The target is a DUF1330 domain-containing protein from Acinetobacter.

Target sequence: MSAYVIFICKKLNSKVHFDQYNRLARAASKGFEIKPLAFYGQAVALEQIETEGVAILEFPNLEQAQAWYQSDAYQEAKKQRDLAGDYMVLITEGLNIPS

Starting nanobody, numbered sequentially along the chain: EVQLVESGGGLVQPGGSLRLSCAASGFNSSFYAFSWVRQAPGKGLEWIGRISESGNTNYNPSLKSLVTISRDNSKNTLYLQMNSLRAEDTATYYCARVSPLGDGDGDYIGDEYDYWGQGTTVTVSS

A model of the two together, with the target as the first chain:
Amino acid sequence: MSAYVIFICKKLNSKVHFDQYNRLARAASKGFEIKPLAFYGQAVALEQIETEGVAILEFPNLEQAQAWYQSDAYQEAKKQRDLAGDYMVLITEGLNIPS
Amino acid sequence: EVQLVESGGGLVQPGGSLRLSCAASGFNSSFYAFSWVRQAPGKGLEWIGRISESGNTNYNPSLKSLVTISRDNSKNTLYLQMNSLRAEDTATYYCARVSPLGDGDGDYIGDEYDYWGQGTTVTVSS
Repeated sequence: MSAYVIFICKKLNSKVHFDQYNRLARAASKGFEIKPLAFYGQAVALEQIETEGVAILEFPNLEQAQAWYQSDAYQEAKKQRDLAGDYMVLITEGLNIPS
Repeated sequence: EVQLVESGGGLVQPGGSLRLSCAASGFNSSFYAFSWVRQAPGKGLEWIGRISESGNTNYNPSLKSLVTISRDNSKNTLYLQMNSLRAEDTATYYCARVSPLGDGDGDYIGDEYDYWGQGTTVTVSS
């Protein structure tokens, strides 16, 4: 089953740290099969949420998404993301969609 | 809808200067890096330079002395300043958004970009 990592940026506080996060996160993503499904496109807040942007990354399964997030390389990138903005992040398993 | 719209092209004499604009809409441009790319008539795509989310620039070494890229995130707009223009700078100029996992650096232009503007044409002629 595919898994999805959902990033909800409430507020971006530092473009410098966001730039650094992106470089490190792109490097940390090598060796993983990742499909960006949404990346800071137009987002419409409907019920009691504030956001400046949302990203959604698809992984082949929950184990791969967790391995990526827990990797040393991604955790190094996350230090920069913590300085870059106010984020909520979760992983959810998707449906088994026959192709 | 993601849109990138270039403007500011036209006819200019050799030695002249020109400032191109790229208006971004339908997304939060603060989360993205962008490149300027050009295509001379009958030629392939040529990377001009990249501007990062924080405003850091990186240029094609052969064009570095002639161009300056900037951004104004409050207006969702990117700029390309070109100076000392020559006939060989005649081209269609595009802005392109670096895809989420792309780098947008250097001469590889393929799938590094997920959205392109329609382009604006610059003609350098007497």

All structures and binding effects here are computed predictions, not experimental findings.

The first candidate puts methionine in place of the binder's Glu53, threonine in place of Ser54, tryptophan in place of Leu101 and serine in place of Asp103. Glu53 touches target Phe18, hydrogen-bonds to Asn22 and forms a salt bridge with Arg26, though it lies near the like-charged Asp19. Its CDR2 neighbor Ser54 meets target Lys15 and Val16 and hydrogen-bonds to Asp19. In CDR3, Leu101 rests on target Pro36 and Asp103 grazes target Arg26.

Once these mutations are introduced, the predicted interaction weakens. No reliable pose emerges to explain why, and the starting design remains the running best.

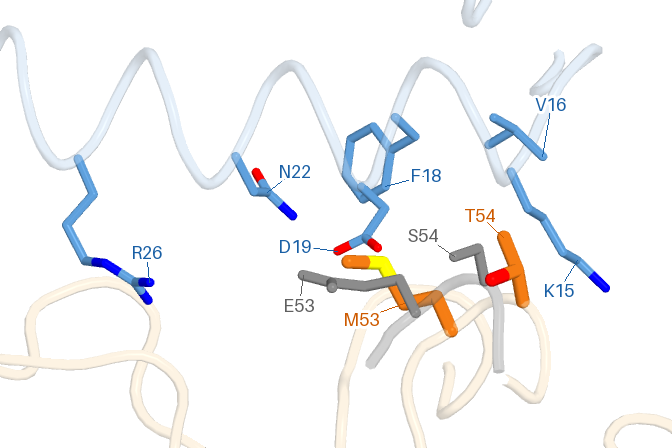
Methionine 53 and threonine 54 are shown near target Phe18, Asp19 and Arg26, with old side chains gray, new ones orange and target residues blue. Each close-up shows one of several predicted models, with close polar atoms joined by dashes; only those that persist from model to model count as bonds in the text.

The next candidate has methionine in place of Phe27, isoleucine in place of Ser30, leucine in place of Phe31 and threonine in place of Gly102. In CDR1, Phe27 touches target Gly41, Ser30 skims the surface, and Phe31 nestles among target residues including Leu12, Phe18 and Tyr40. The Gly102 backbone hydrogen-bonds to target Arg26. The model suggests that these mutations leave affinity far lower than before. The pose is uncertain, but leucine may fill the Phe31 site less well than a flat ring.

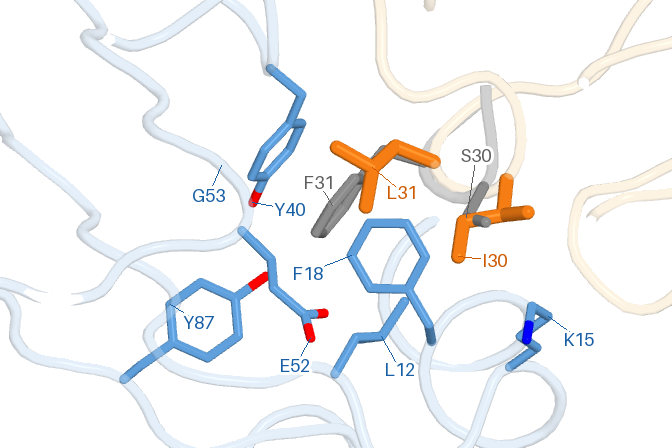
Leucine 31 and isoleucine 30, laid onto the earlier pose, are shown with target Leu12, Phe18 and Tyr40.

Lysine in place of Ser54, isoleucine in place of Leu101 and serine in place of Gly102 alter residues that contact target Asp19, Pro36 and Arg26, respectively. The combination appears detrimental to predicted binding. Lysine could in principle pair with the target's aspartate, but no dependable structure supports that pairing.

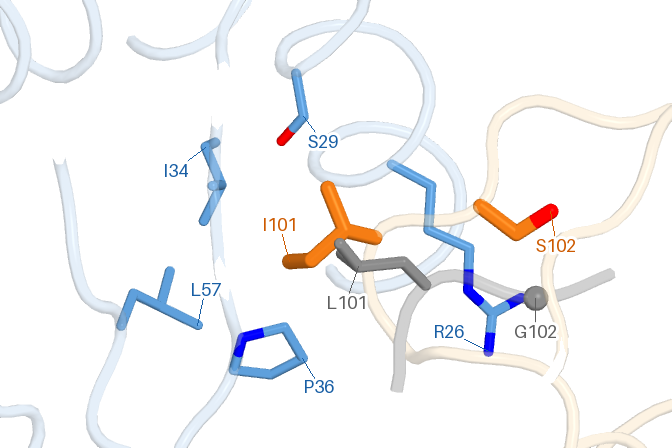
Isoleucine 101 and serine 102 are shown with target Arg26, Pro36 and Leu57.

Another candidate combines isoleucine in place of Leu101, aspartate in place of Gly102 and glutamine in place of Asp103, a stretch facing target Pro36 and Arg26. These mutations within CDR3 disfavor binding in the model. The new contacts are unresolved; one possibility is that the loop needs glycine's backbone freedom.

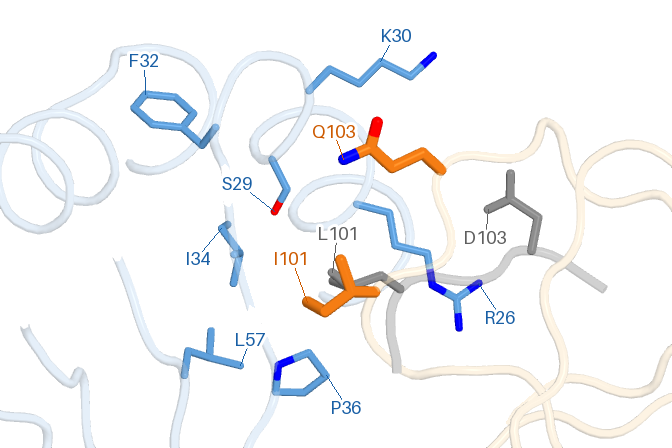
Isoleucine 101 and glutamine 103 are drawn with target Arg26, Ile34 and Pro36.

Now consider phenylalanine in place of Ser52, methionine in place of Glu53, threonine in place of Ser54 and tryptophan in place of Leu101. Both serines hydrogen-bond to target Asp19, while the glutamate and leucine meet target Arg26 and Pro36. Due to these mutations, the modelled interaction is undermined. The binder cannot be placed with confidence, though disturbing several polar contacts together may be costly.

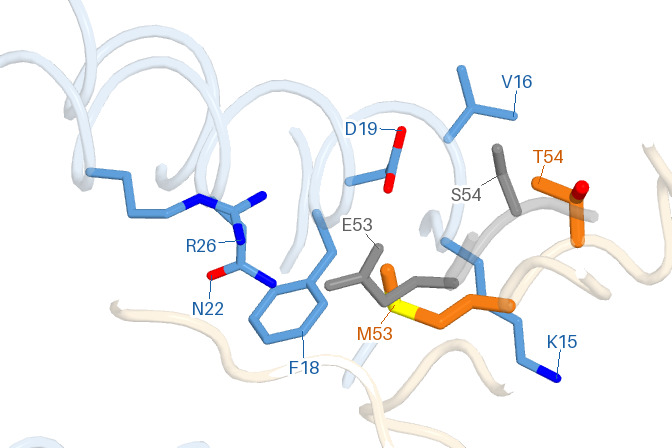
Methionine 53 and threonine 54 appear with target Val16, Asp19 and Asn22.

In CDR1 come alanine in place of Gly26, alanine in place of Phe31 and asparagine in place of Tyr32. Gly26 shares a backbone hydrogen bond with target Gln42, both rings touch target Tyr40, and Tyr32 also bonds to the backbone of target Phe39. With this variant, the binder is expected to bind more loosely. Lost aromatic surface is a plausible cause, although the geometry is unsettled.

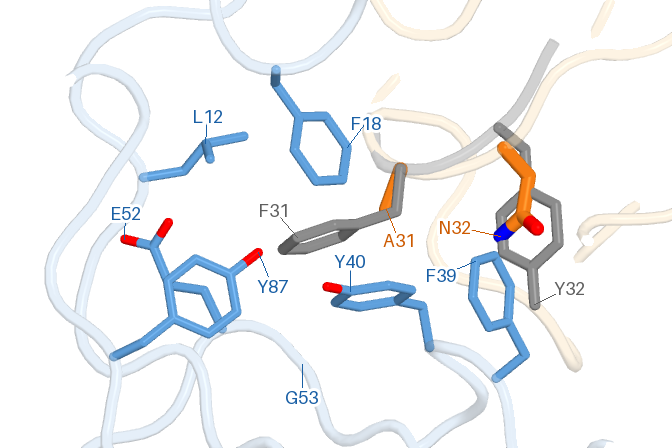
Alanine 31 and asparagine 32 are shown with target Phe18, Phe39 and Tyr40.

The following candidate carries aspartate in place of Asn28, phenylalanine in place of Ser30, glutamine in place of Arg50 and arginine in place of Ser54. Asn28 bonds to the target backbone at Tyr40 and Glu52, both serines lie by target Lys15, and Arg50 has no steady partner. Once these are introduced, the computed interaction weakens. Without a trustworthy pose, the cause stays open.

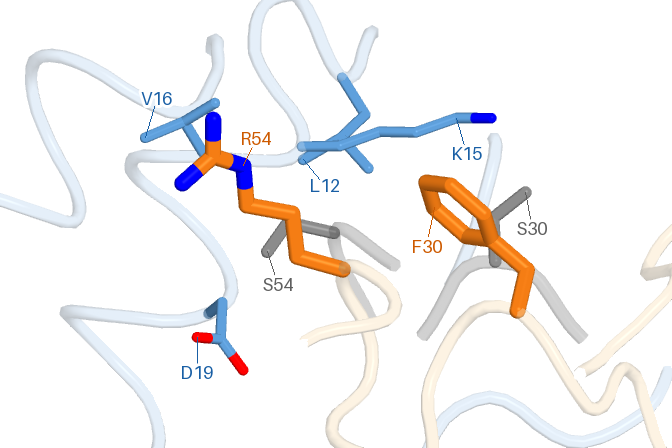
Arginine 54 and phenylalanine 30 are drawn with target Leu12, Lys15 and Asp19.

Next are methionine in place of Glu53, histidine in place of Asn56, lysine in place of Pro100 and glutamate in place of Leu101. Glu53 pairs with target Arg26, Asn56 brushes target Asp19, and the two CDR3 residues between them cover target Pro36 and Phe39. The model suggests that affinity ends up lower. It offers no firm contacts, but charged side chains would seem ill suited to that nonpolar patch.

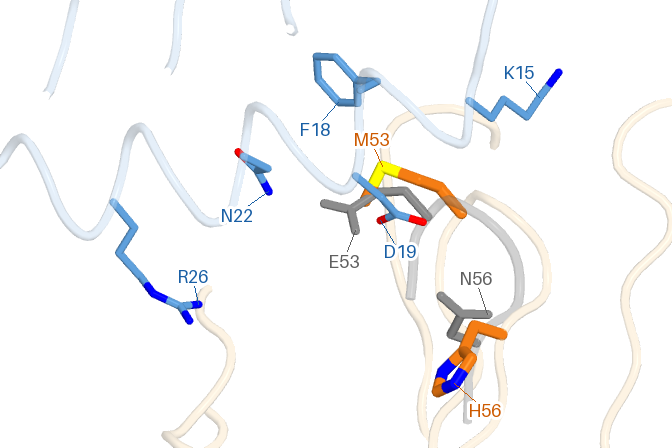
Methionine 53 and histidine 56 appear with target Phe18, Asp19 and Arg26.

Tyrosine in place of Phe31 and phenylalanine in place of Tyr32 move a hydroxyl between the rings touching target Tyr40, while arginine in place of Ser54 changes a partner of target Asp19. The set appears detrimental to modelled binding. Aromatic character alone may not suffice, though the pose is unclear and the arginine could equally be responsible.

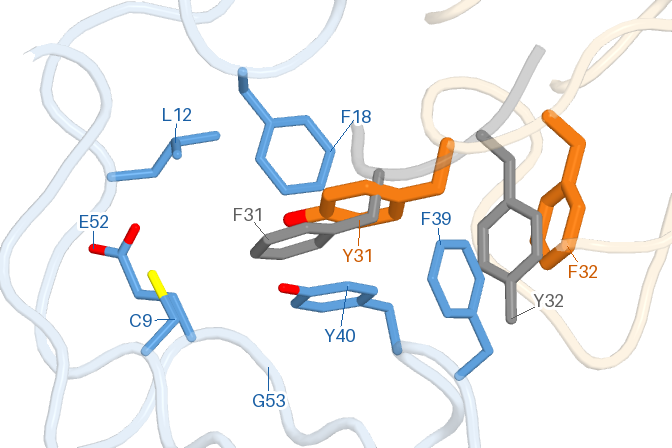
Tyrosine 31 and phenylalanine 32 are shown with target Leu12, Phe39 and Tyr40.

Another candidate uses tyrosine in place of Gly26, glycine in place of Ser52 and threonine in place of Ser54. The original glycine bonds to target Gln42, and the serines to target Asp19. These mutations within the binding loops are predicted to disfavor binding. The bonds to the aspartate may suffer, but no reliable structure confirms it.

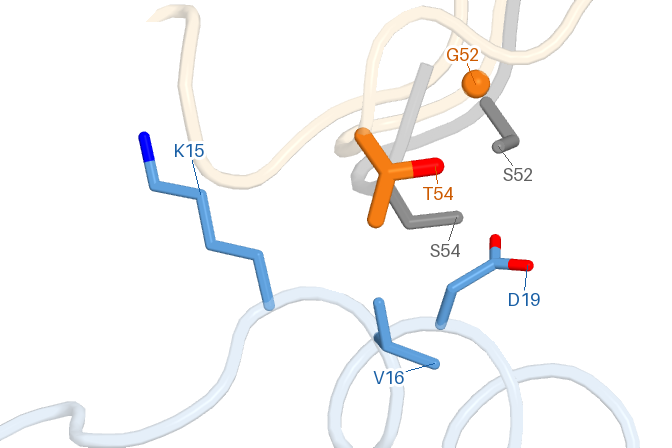
Threonine 54 and glycine 52 are drawn with target Lys15, Val16 and Asp19.

Take arginine in place of Ser30, isoleucine in place of Ser54 and methionine in place of Pro100. The serines sit near target Lys15, and the proline lies on target Pro36 and Phe39, its backbone bonded to Arg26. Due to this combination, the predicted interaction is undermined. Placement is again doubtful; losing proline's rigidity may contribute.

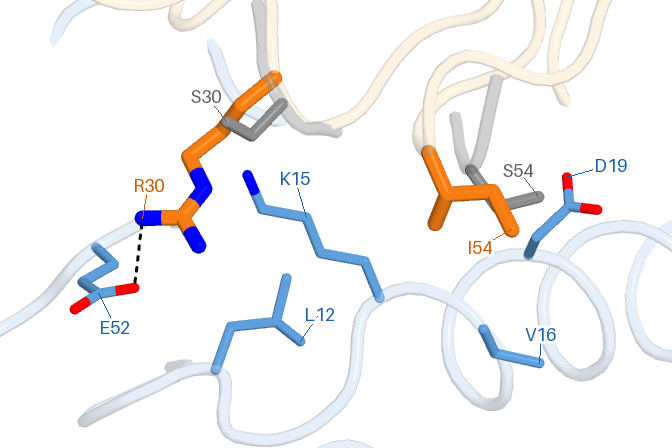
Isoleucine 54 and arginine 30 appear with target Lys15, Val16 and Glu52.

The next set is glutamine in place of Asn28, leucine in place of Phe31, arginine in place of Ser99 and leucine in place of Pro100. The first two positions contact target Tyr40, while Ser99 grazes target Arg26 and Pro100 bonds to it. In this form, the binder is expected to hold the target more loosely. No clear pose separates the effects, and the starting design is still the running best.

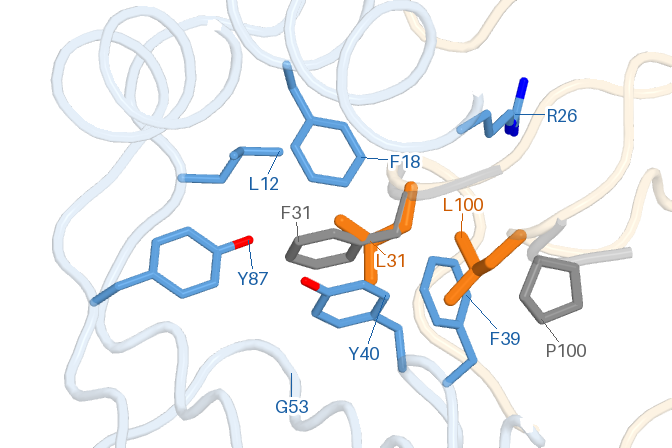
Leucines 31 and 100, laid onto the earlier pose, are shown with target Phe18, Arg26 and Phe39.

A further candidate has aspartate in place of Asn28, methionine in place of Glu53, isoleucine in place of Ser54 and phenylalanine in place of Leu101. The old residues engage target Tyr40, Arg26, Asp19 and Pro36, respectively. Once these mutations are introduced, the predicted interaction persists about unaltered, and they are not kept.

Met53 lies against target Phe18 and Asp19, Ile54 against target Lys15 and Val16, and Phe101 reaches target Leu57 as well as Pro36. Binder Ser30 gains a hydrogen bond to target Lys15. However, the polar bonds from positions 28, 53 and 54 disappear, and binder Phe31 loses some packing. Gains and losses plausibly cancel.

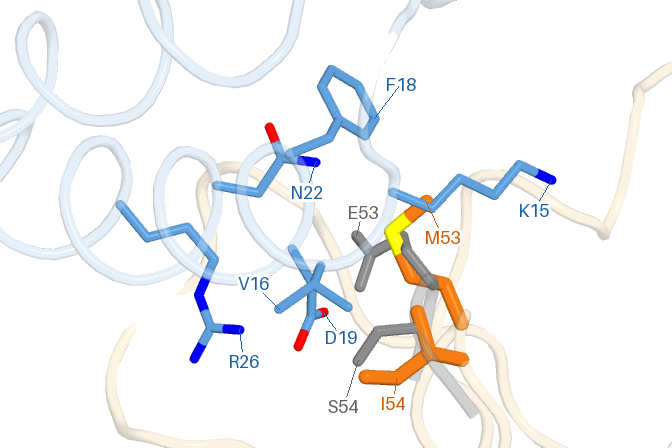
Methionine 53 and isoleucine 54 are drawn with target Lys15, Val16, Phe18 and Asp19.

Methionine in place of Glu53 now joins tyrosine in place of Leu101 and serine in place of Gly102. The glutamate and glycine both engage target Arg26, and the leucine touches target Pro36. The model suggests that this leaves affinity lower than before. Contacts cannot be assigned, though every candidate so far that replaces Gly102 has lost ground.

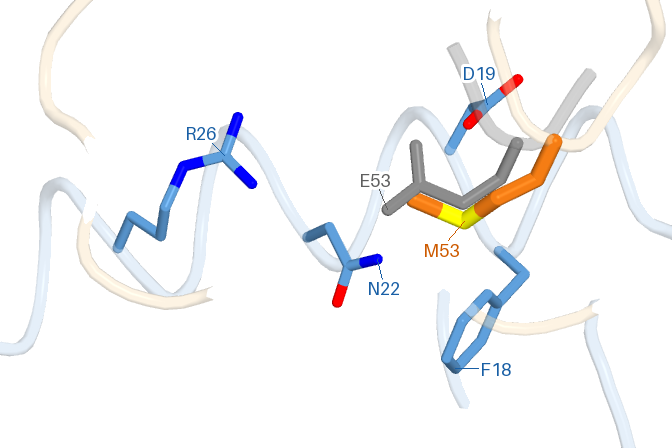
Methionine 53 appears with target Phe18, Asp19, Asn22 and Arg26.

Next come phenylalanine in place of Ser52, methionine in place of Glu53, proline in place of Ser99 and tryptophan in place of Leu101. Ser52 bonds to target Asp19, Glu53 pairs with target Arg26, Ser99 brushes that arginine, and Leu101 rests on target Pro36. Together they appear beneficial to predicted binding, and this candidate becomes the running best.

Trp101 spreads across target Ala25, Arg26, Ser29, Phe39 and Leu57, a broad surface that seems to suit its large ring. Met53 contacts target Phe18, Asp19 and Asn22 without glutamate's charge repulsion. Phe52 only grazes target Asp19, and Ser54 loses its packing against target Lys15.

Compare the earlier candidate that shared this phenylalanine, methionine and tryptophan yet fared worse: it had threonine at 54 and serine at 99. Keeping Ser54, stiffening CDR3 with Pro99, or both may make the difference.

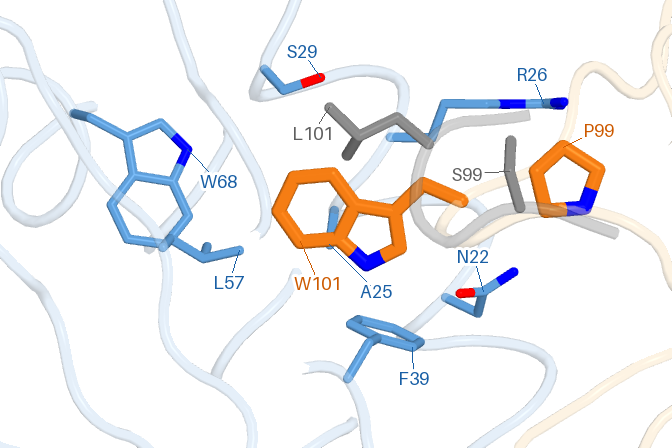
Tryptophan 101 and proline 99 are shown with target Ala25, Arg26, Phe39 and Leu57.

Onto this new background go serine in place of Asp103, glycine in place of Asp105 and aspartate in place of Tyr108. Asp103 lightly touches target Arg26, and the others have no steady target contact. These mutations within CDR3 strongly favor binding in the model, and all are carried into the running best.

The pose shifts. Ser103 meets target Pro36, Phe52 settles against target Asp19, and Met53 reaches target Leu12. Binder Gly26 loses its bond to target Gln42, while Asn28 trades its earlier bonds for one from its side chain to the backbone of target Tyr40. Positions 105 and 108 still make no steady contact. The contacts alone hardly explain so large a gain; a change in the loop's preferred shape may contribute.

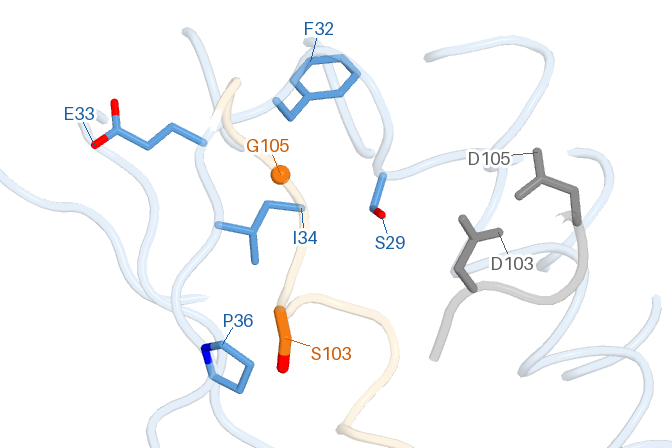
Glycine 105 and serine 103 are drawn with target Ser29, Ile34 and Pro36, with the old binder laid onto the new pose.

Now try leucine in place of Phe31, methionine in place of Tyr32 and isoleucine in place of Ser103. In the running best, Phe31 contacts target Leu12, Phe18 and Tyr40, Tyr32 lies on target Phe39, and Ser103 on target Pro36. Due to these mutations, the computed interaction is severely undermined, and they are dropped.

Met32 and Ile103 keep the same partners, but Leu31 retains only target Tyr40, and binder Asn28 loses its hydrogen bond. The smaller side chain at 31 probably loosens CDR1, though it is not tested alone.

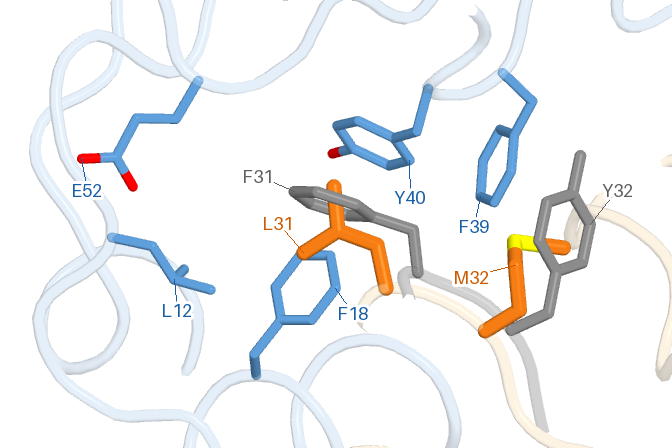
Leucine 31 and methionine 32 appear with target Leu12, Phe18, Phe39 and Tyr40.

Another candidate places arginine in place of Pro99, phenylalanine in place of Trp101 and serine in place of Gly102. The Pro99 backbone now bonds to target Arg26, and Gly102 skims target Ile34 through Pro36. Trp101 touches target Phe7, Tyr21, Asn22, Ala25, Arg26, Phe39, Leu57 and Trp68, and its backbone bonds to target Ser29. With this variant, the binder is predicted to bind more loosely, so the running best stands.

Phe101 keeps only target Phe39 and Leu57, and binder Pro100 leaves target Pro36. Arg99 preserves the backbone bond, Ser102 meets target Ser29, and binder Glu112 gains a salt bridge to target Arg26. These additions apparently cannot repay the lost packing.

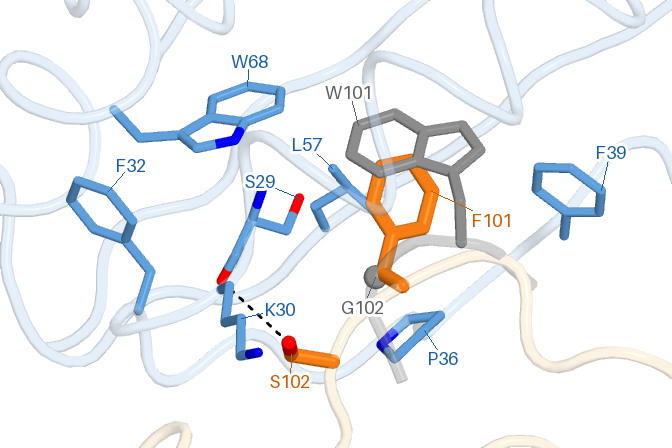
Phenylalanine 101 and serine 102 are shown with target Ser29, Phe39, Leu57 and Trp68.

The best design overall carries Phe52, Met53, Pro99, Trp101, Ser103, Gly105 and Asp108. It is predicted to bind far better than the start, with moderate confidence in its modelled interface.

Final sequence: EVQLVESGGGLVQPGGSLRLSCAASGFNSSFYAFSWVRQAPGKGLEWIGRIFMSGNTNYNPSLKSLVTISRDNSKNTLYLQMNSLRAEDTATYYCARVPPWGSGGGDDIGDEYDYWGQGTTVTVSS

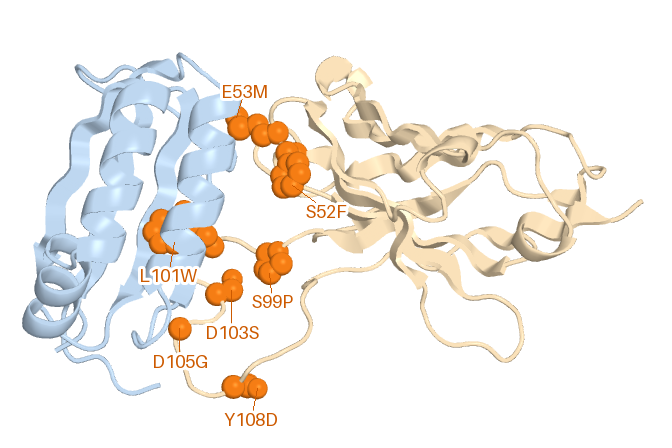
The whole final complex is shown with the target pale blue, the binder pale orange and side chains that differ from the start as orange spheres.

Against this target, the predictions favor two aromatic anchors: phenylalanine at binder position 31, against target Leu12, Phe18 and Tyr40, and tryptophan at 101, between the target helix bearing Ala25 and the strands bearing Phe39 and Leu57. Binder Tyr32 and Pro100 add packing on target Phe39, and Asn28 supplies a hydrogen bond to the target backbone. Around target Asp19, the favored combination is nonpolar Phe52 and Met53 beside a small, hydrogen-bonding Ser54. CDR3 does best with Pro99 and Gly102, together with the Ser103, Gly105 and Asp108 set, which may act partly through loop shape.

The predictions argue against shrinking either anchor, replacing Tyr32 or Pro100, or adding a side chain at 102, and no candidate with a larger residue at 54 improves on the running best. Because the mutations always come in groups, these preferences are better supported as combinations than as rules for single residues.